User: The target is a bacterial SgcJ/EcaC family oxidoreductase: MGTANAAEIRNEIERANQKFMEAFRQGNAAGLAALYTENGMVLPPNHDSVEGREQIKDFWQAVMNMGIKSVKLQIGEVEQHGDTAIEMSRATLYIEGDQEVDQSKYIVIWKRENGEWKLHRDIFNSNLQAQG
The starting binder is a nanobody: QLQLVESGGGLVQPGGSLRLSCEASGFTGNFLLMAWYRQAPGKQRELVAFILLGGVERYADSVKGRFTISRDNAKNTVYLQMNSLRPEDTAIYYCAKAESVLSLLGEDYWGKGTPVTVSS

This is the structural model for those sequences.
């Protein structure tokens, strides 16, 4: 068995992130939720934990209903430990007309589930600051 | 305790104008994001406009060119100037203020709304 290297895991997580971005662009909240593990969690700022695929679907649907049309995910680093991977990255959120409204940083703990990388724990918060 | 109070709604004829205001109390800093949303009966709440810290303005396509968002940080107030109003602008208008868009899912960052009716 070859050793996994940083380029290989990074490419795998990039492909998984592309599925996330495409489902988001299509307004497909159920498709987004399916990209999480069965017991996945989203940990948003100023919000209780979002647990399991049904709640995760409702959470992302609510985000879309607030006017967010797309997200860009930009991988910073990925570290693999067997069937677990830890991603630390940046996200940019857009409303209609590709108008940027937020930049965030996030950590995702990925797990392999049925041979596919799925989001297991997803925590994020905004980079926006108060300006004097 | 943070409180957001909207005002300025009412009944107006098509082509008319209204200016909505939203004042925050119980908060001593500047919000990074101030926004207006609206909800018509039987419909989902939808974005109208954002104003970001630093003054950058964002608008839904349906209101671009007709509505103007602005903020007065000294009064901790956000405004929505609505011109050339149309019947489809009829809705309850909600003020929102947050550290980010994703923080708006918390109920503590929303006002109770001010109704706007546009009819002939």
């Amino acid at each position: 068995m070859g050793t996994a290297n940083a380029a290989e895991i990074r490419n795998e997580i990039e492909r998984a992130n592309q599925k996330f971005m495409e489902a988001f662009r299509q307004g497909n909240a159920a498709g987004l939720a399916a990209l999480y593990t069965e017991n996945g969690m989203v940990l948003p700022p100023n919000h209780d934990s979002v647990e399991g695929r049904e709640q995760i679907k409702d959470f992302w649907q609510a985000v879309m209903n607030m006017g967010i049309k797309s997200v860009k995910l930009q991988i910073g680093e990925v570290e693999q430990h067997g069937d677990t991977a830890i991603e630390m990255s940046r996200a940019t959120l857009y409303i209609e007309g590709d108008q940027e409204v937020d930049q965030s940083k996030y950590i995702v703990i990925w797990k392999r589930e049925n041979g596919e990388w799925k989001l297991h724990r997803d925590i994020f918060n905004s980079n926006l600051q108060a300006q004097g | 305790q943070l409180q957001l109070v909207e005002s300025g709604g009412g009944l107006v004829q098509p082509g008319g104008s209204l200016r909505l205001s939203c004042e925050a109390s119980g908060f001593t800093g500047n919000f990074l994001l101030m926004a207006w949303y609206r909800q018509a009966p039987g419909k989902q709440r939808e974005l109208v406009a954002f104003i970001l810290l630093g003054g950058v303005e964002r608008y839904a396509d349906s209101v671009k060119g007709r509505f103007t968002i602005s903020r007065d940080n000294a009064k901790n107030t956000v405004y929505l100037q609505m011109n050339s109003l149309r019947p489809e602008d009829t809705a309850i208008y909600y003020c929102a203020k947050a550290e980010s868009v994703l923080s708006l899912l918390g109920e503590d960052y929303w006002g109770k709304g001010t109704p706007v009716t546009v009819s002939s």
What is the site like?

Reply: It includes the target's helical Phe59, Ala62, Val63 and Met66, strand residues such as Leu93, Ile95, Val101 and Phe124, and loops around Asn46, Gly67 and Gln131. All structures and binding outcomes here are predictions from a modelled interface, not measurements. The starting nanobody has no reliable pose. Numbering runs sequentially along each chain, without an antibody scheme.

User: What does Gly106Asn in CDR3 do?

Reply: It is predicted to bind more tightly and becomes the running best. The nanobody now adopts a definite pose, with Asn106 grazing the target's Asn46. So light a contact hardly explains the gain; replacing flexible glycine may steady the loop.

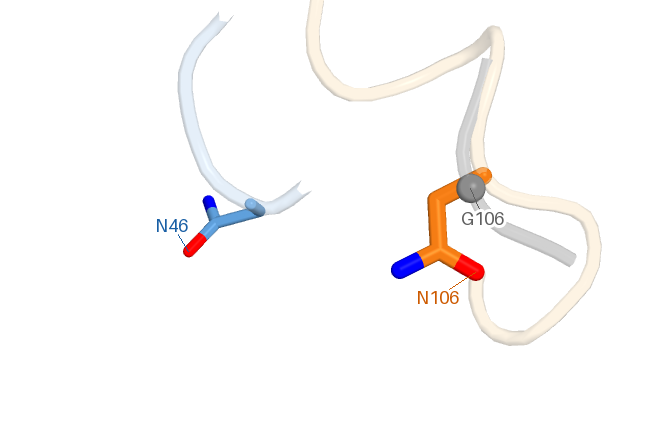
Gly106Asn beside target Asn46, with the old residue gray, the new orange and the target blue. Only one of the repeated predictions is pictured each time, with dashes for its possible hydrogen bonds; only those that persist from model to model count as bonds in the text.

User: And Asn30Phe in CDR1?

Reply: The calculation disfavors it, so Asn30 stays. Asparagine brushes the target's Ala130, while phenylalanine only skims its Gln131, probably leaving a greasy ring exposed.

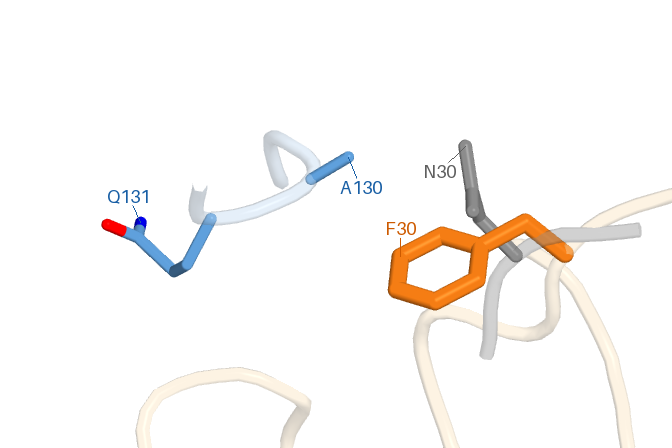
Asn30Phe near target Ala130 and Gln131.

User: How does Arg58Trp in CDR2 fare?

Reply: The modelled interaction gets stronger, and the change is kept. Arginine lies against the target's Gln99 and Val101 and hydrogen-bonds to its Glu100 backbone. With tryptophan the pose shifts, and the ring covers target Met66, Gly67 and Ile95, a largely nonpolar patch that plausibly suits a flat aromatic.

Elsewhere, binder Tyr37 leaves target Met66, and binder Leu47 moves there from target Ile95. Binder Lys64 gains a salt bridge with target Glu96, and binder Asn106 meets target His47.

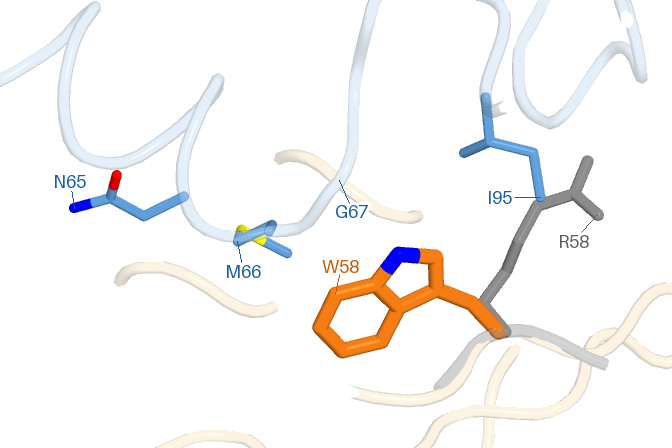
Arg58Trp with target Met66, Gly67 and Ile95, the old binder laid onto the new pose.

User: What about Asp108Lys in CDR3?

Reply: It is computed to be favorable and joins the running best. Neither side chain touches the target consistently, so the contacts don't explain why this charge reversal helps.

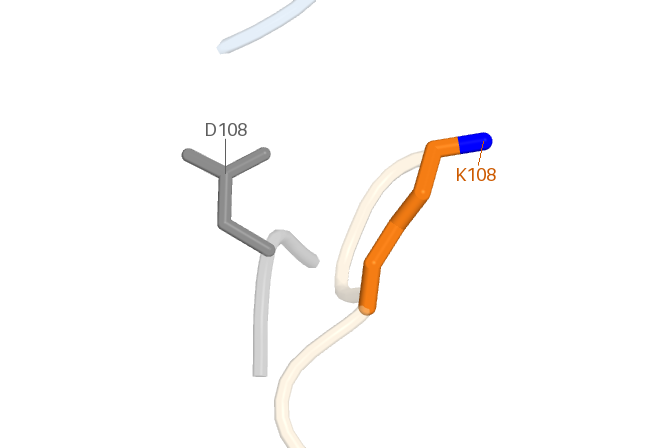
Asp108Lys, with no target residue close enough to draw.

User: What happens with Val101Asn in the binder's CDR3?

Reply: Predicted binding is much weaker, so valine remains. It nestles against the target's Ile68 and Val101, whereas the variant cannot be placed reliably. A polar amide probably sheds water there without finding hydrogen-bond partners.

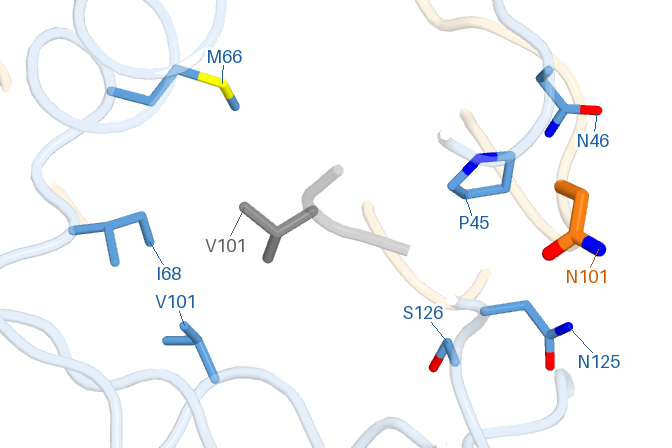
Val101Asn laid onto the earlier pose, near target Met66, Ile68 and Val101.

User: And Trp58Ile + Asn106Asp, in CDR2 and CDR3?

Reply: The pair is strongly disfavored by the calculation and is dropped. In the running best, Trp58 covers the target's Met66, Gly67 and Ile95, while Asn106 rests on target Asn46 and His47 and hydrogen-bonds to the Asn46 backbone. The variant has no dependable pose. Losing the ring, adding a charge, or both could be responsible.

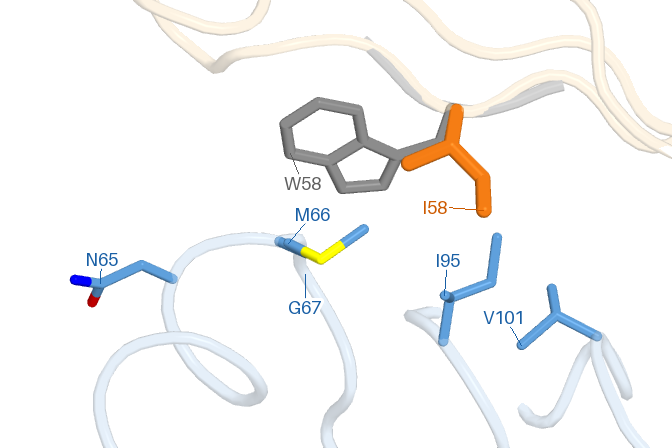
Trp58Ile laid onto the earlier pose, near target Met66, Gly67 and Ile95.

User: What does Trp58Tyr do?

Reply: Predicted binding is about the same, and the running best keeps tryptophan. Tyrosine covers the same target residues, suggesting that either aromatic serves, although binder Ser103 loses its hydrogen bond to target Asn46.

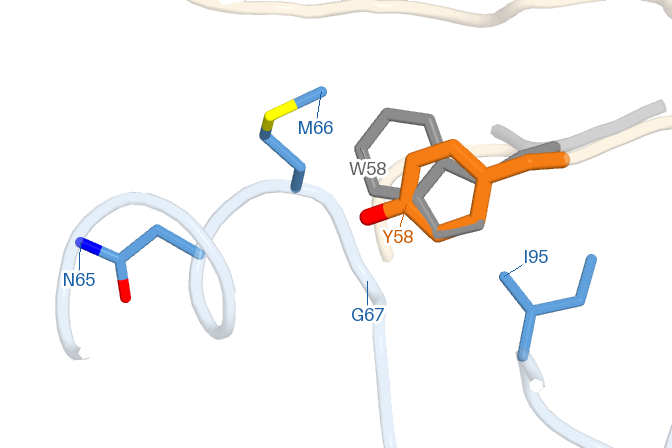
Trp58Tyr with target Met66, Gly67 and Ile95.

User: How about Leu102Glu in CDR3?

Reply: The modelled interaction gets far weaker, so leucine stays. It sits among the target's Val63, Leu93 and Phe124, and no convincing pose emerges with glutamate. Burying a charge in that hydrophobic cluster is probably too costly.

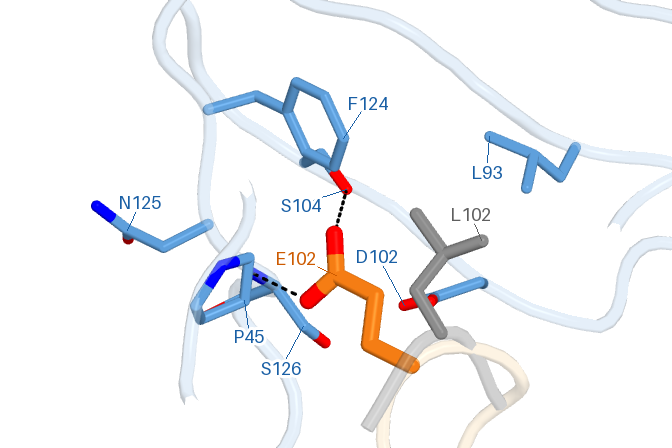
Leu102Glu near target Leu93, Asp102 and Phe124.

User: And Phe50Ile in CDR2?

Reply: It is computed to be highly unfavorable and is discarded. Phenylalanine presses on the target's Val101, whereas isoleucine scarcely reaches its Ile95. Binder Leu52 also loses target Val101, and binder Leu47 and Trp58 lose target Met66. New contacts, from binder Tyr37 to target Met66 and from Trp58 to the target's Glu96 backbone, apparently cannot compensate. The ring may support its neighbors' packing.

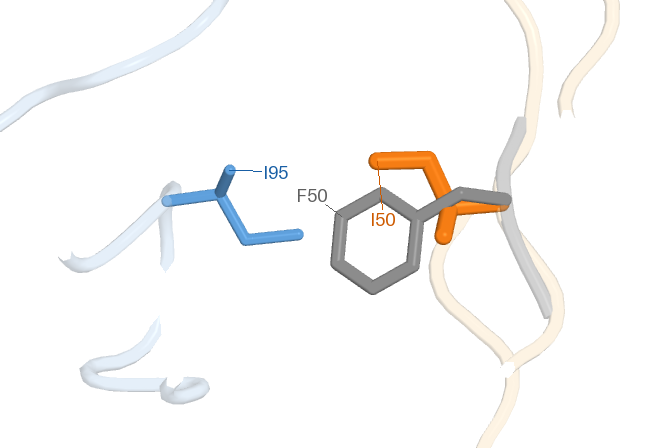
Phe50Ile near target Ile95, the old binder laid onto the new pose.

User: What comes of Leu52Trp, also in CDR2?

Reply: This variant is predicted to bind much more weakly, so Leu52 is retained. Leucine fits against the target's Val101, but tryptophan leaves the pose uncertain. Both are hydrophobic, which points to bulk or shape as the problem.

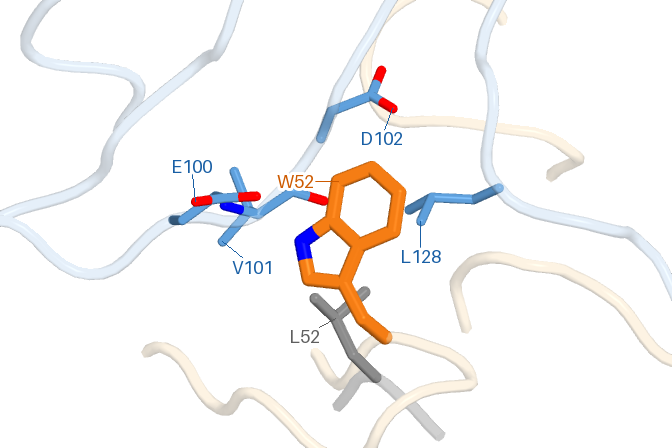
Leu52Trp near target Glu100, Val101, Asp102 and Leu128.

User: How does the Asn106Leu trial go, in CDR3?

Reply: The modelled interaction weakens, and asparagine stays. Leucine still touches the target's His47 but gives up the packing and backbone hydrogen bond at its Asn46. Binder Ser103 loses its bond to that residue too. This target loop seems to prefer a polar partner.

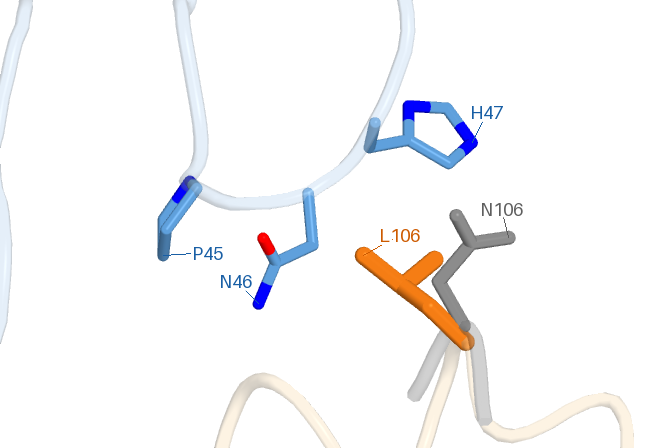
Asn106Leu beside target Pro45, Asn46 and His47.

User: And Val56Gly in CDR2?

Reply: The calculation heavily disfavors it, leaving the running best unchanged. Valine leans on the target's Gln99, while the glycine variant finds no clear pose. Removing the side chain may both cost packing and loosen the loop.

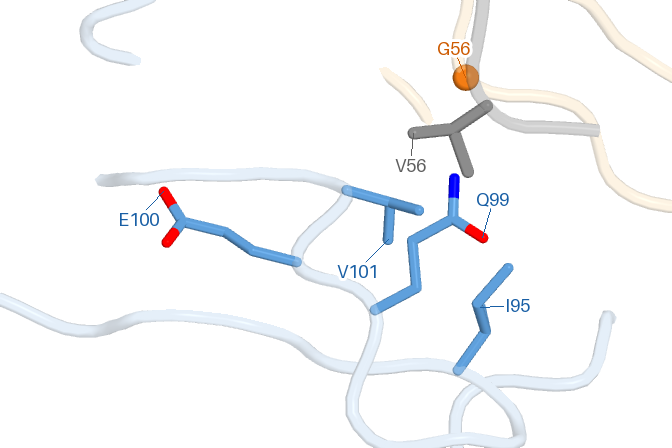
Val56Gly laid onto the earlier pose, near target Ile95, Gln99 and Val101.

User: What about Leu32Asn in CDR1?

Reply: Tighter binding is predicted, and the change carries forward. Both side chains rest on the target's Leu128. Binder Val101 gains contact with target Met66, and binder Ser103 now uses its backbone to hydrogen-bond to target Asn46. The benefit may lie in these indirect adjustments.

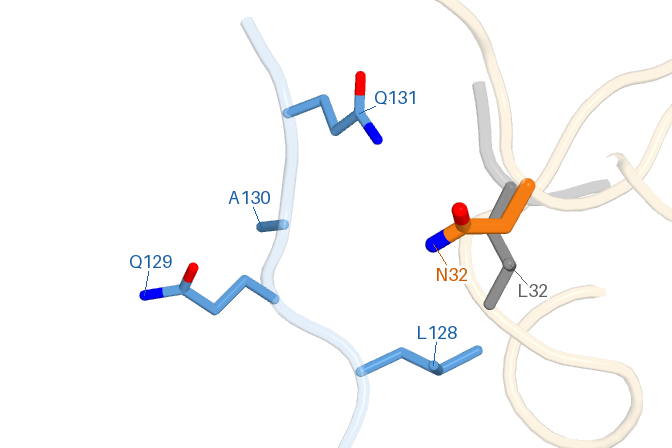
Leu32Asn beside target Leu128, Gln129, Ala130 and Gln131.

User: What does Leu105Trp in CDR3 do?

Reply: It is predicted to bind more weakly and is not kept. Leucine lies along the target's Phe59, Ala62 and Met66. Tryptophan also reaches target Asn46, His47 and Val63, but binder Leu104 loses target Met66. Despite touching more, the large ring may crowd its neighbors.

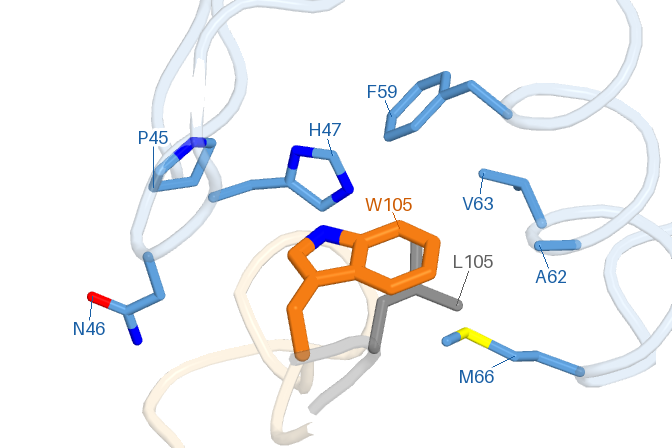
Leu105Trp among target Asn46, His47, Phe59, Ala62, Val63 and Met66.

User: And Ser100Asn in CDR3?

Reply: The modelled interaction is essentially unchanged, so serine remains. Serine grazes the target's Asp102 and Ser126, while asparagine sits more firmly on the latter. Binder Asn32 gains a hydrogen bond to target Gln131 as binder Ser103 loses its bond to target Asn46, perhaps an even trade.

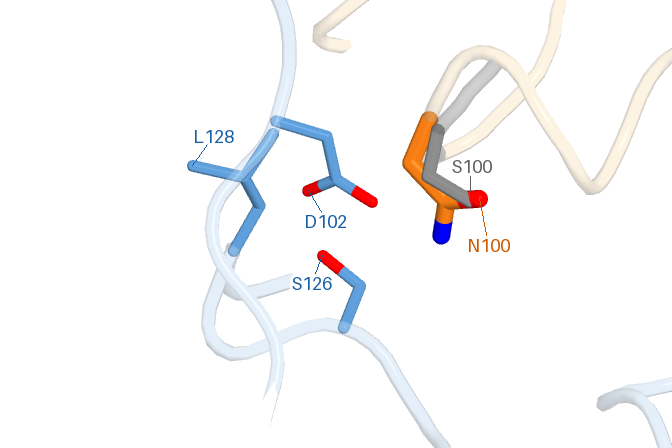
Ser100Asn near target Asp102, Ser126 and Leu128.

User: How does Gly29Ser + Leu33Val in CDR1 fare?

Reply: The pair is favored by the calculation and enters the running best. Glycine only brushes the target's Gln131, whereas serine hydrogen-bonds to its backbone. Neither residue at binder position 33 makes lasting target contact. Binder Val101 loses target Ile68, and binder Ser103 loses its backbone bond to target Asn46. The new bond may help, but this trial cannot separate the two changes.

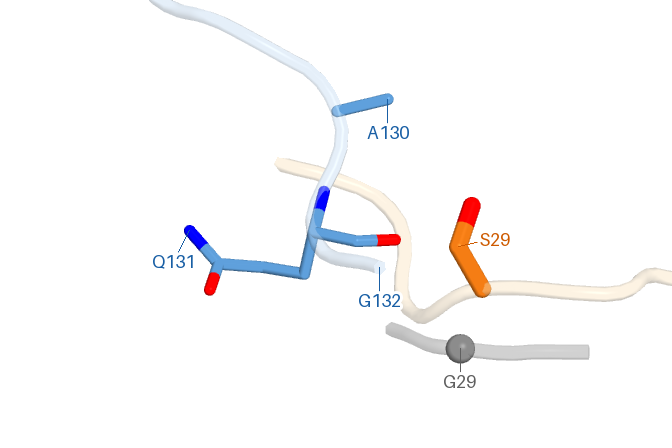
Gly29Ser beside target Ala130, Gln131 and Gly132.

User: Which design is best overall?

Reply: It carries Gly29Ser + Leu32Asn + Leu33Val + Arg58Trp + Gly106Asn + Asp108Lys, has a confidently modelled interface, and is predicted to bind far more tightly than the start. Its sequence is: QLQLVESGGGLVQPGGSLRLSCEASGFTSNFNVMAWYRQAPGKQRELVAFILLGGVEWYADSVKGRFTISRDNAKNTVYLQMNSLRPEDTAIYYCAKAESVLSLLNEKYWGKGTPVTVSS

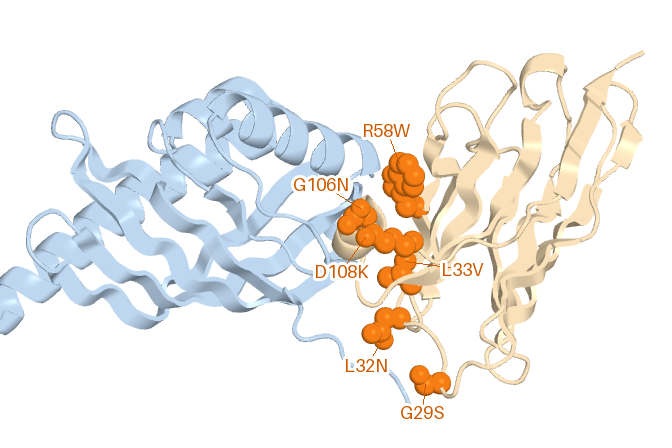
The whole final complex, with the target pale blue, the binder pale orange and side chains that differ from the start as orange spheres.

User: What does this target want from a binder?

Reply: The predictions favor a closely fitted hydrophobic core. In CDR3, that means aliphatic side chains: Val101 on target Met66 and Val101, Leu102 among target Val63, Leu93 and Phe124, and Leu104 and Leu105 along the target helix bearing Met66. In CDR2, it means tryptophan or tyrosine at 58 over target Met66, Gly67 and Ile95, with Phe50 and Leu52 on target Val101 and Val56 on target Gln99.

Around that core, they favor small polar residues that hydrogen-bond to loop backbones: binder Asn106 to target Asn46, Asn32 to target Gln129, and possibly Ser29 to target Gln131. The framework adds Leu47 against target Met66 and Lys64 paired with target Glu96.

On the binder, the predictions argue against polarity at 101, charge at 102, bulky rings at 30, 52 or 105, smaller side chains at 50 or 56, and trading the amide at 106 for a hydrophobic group.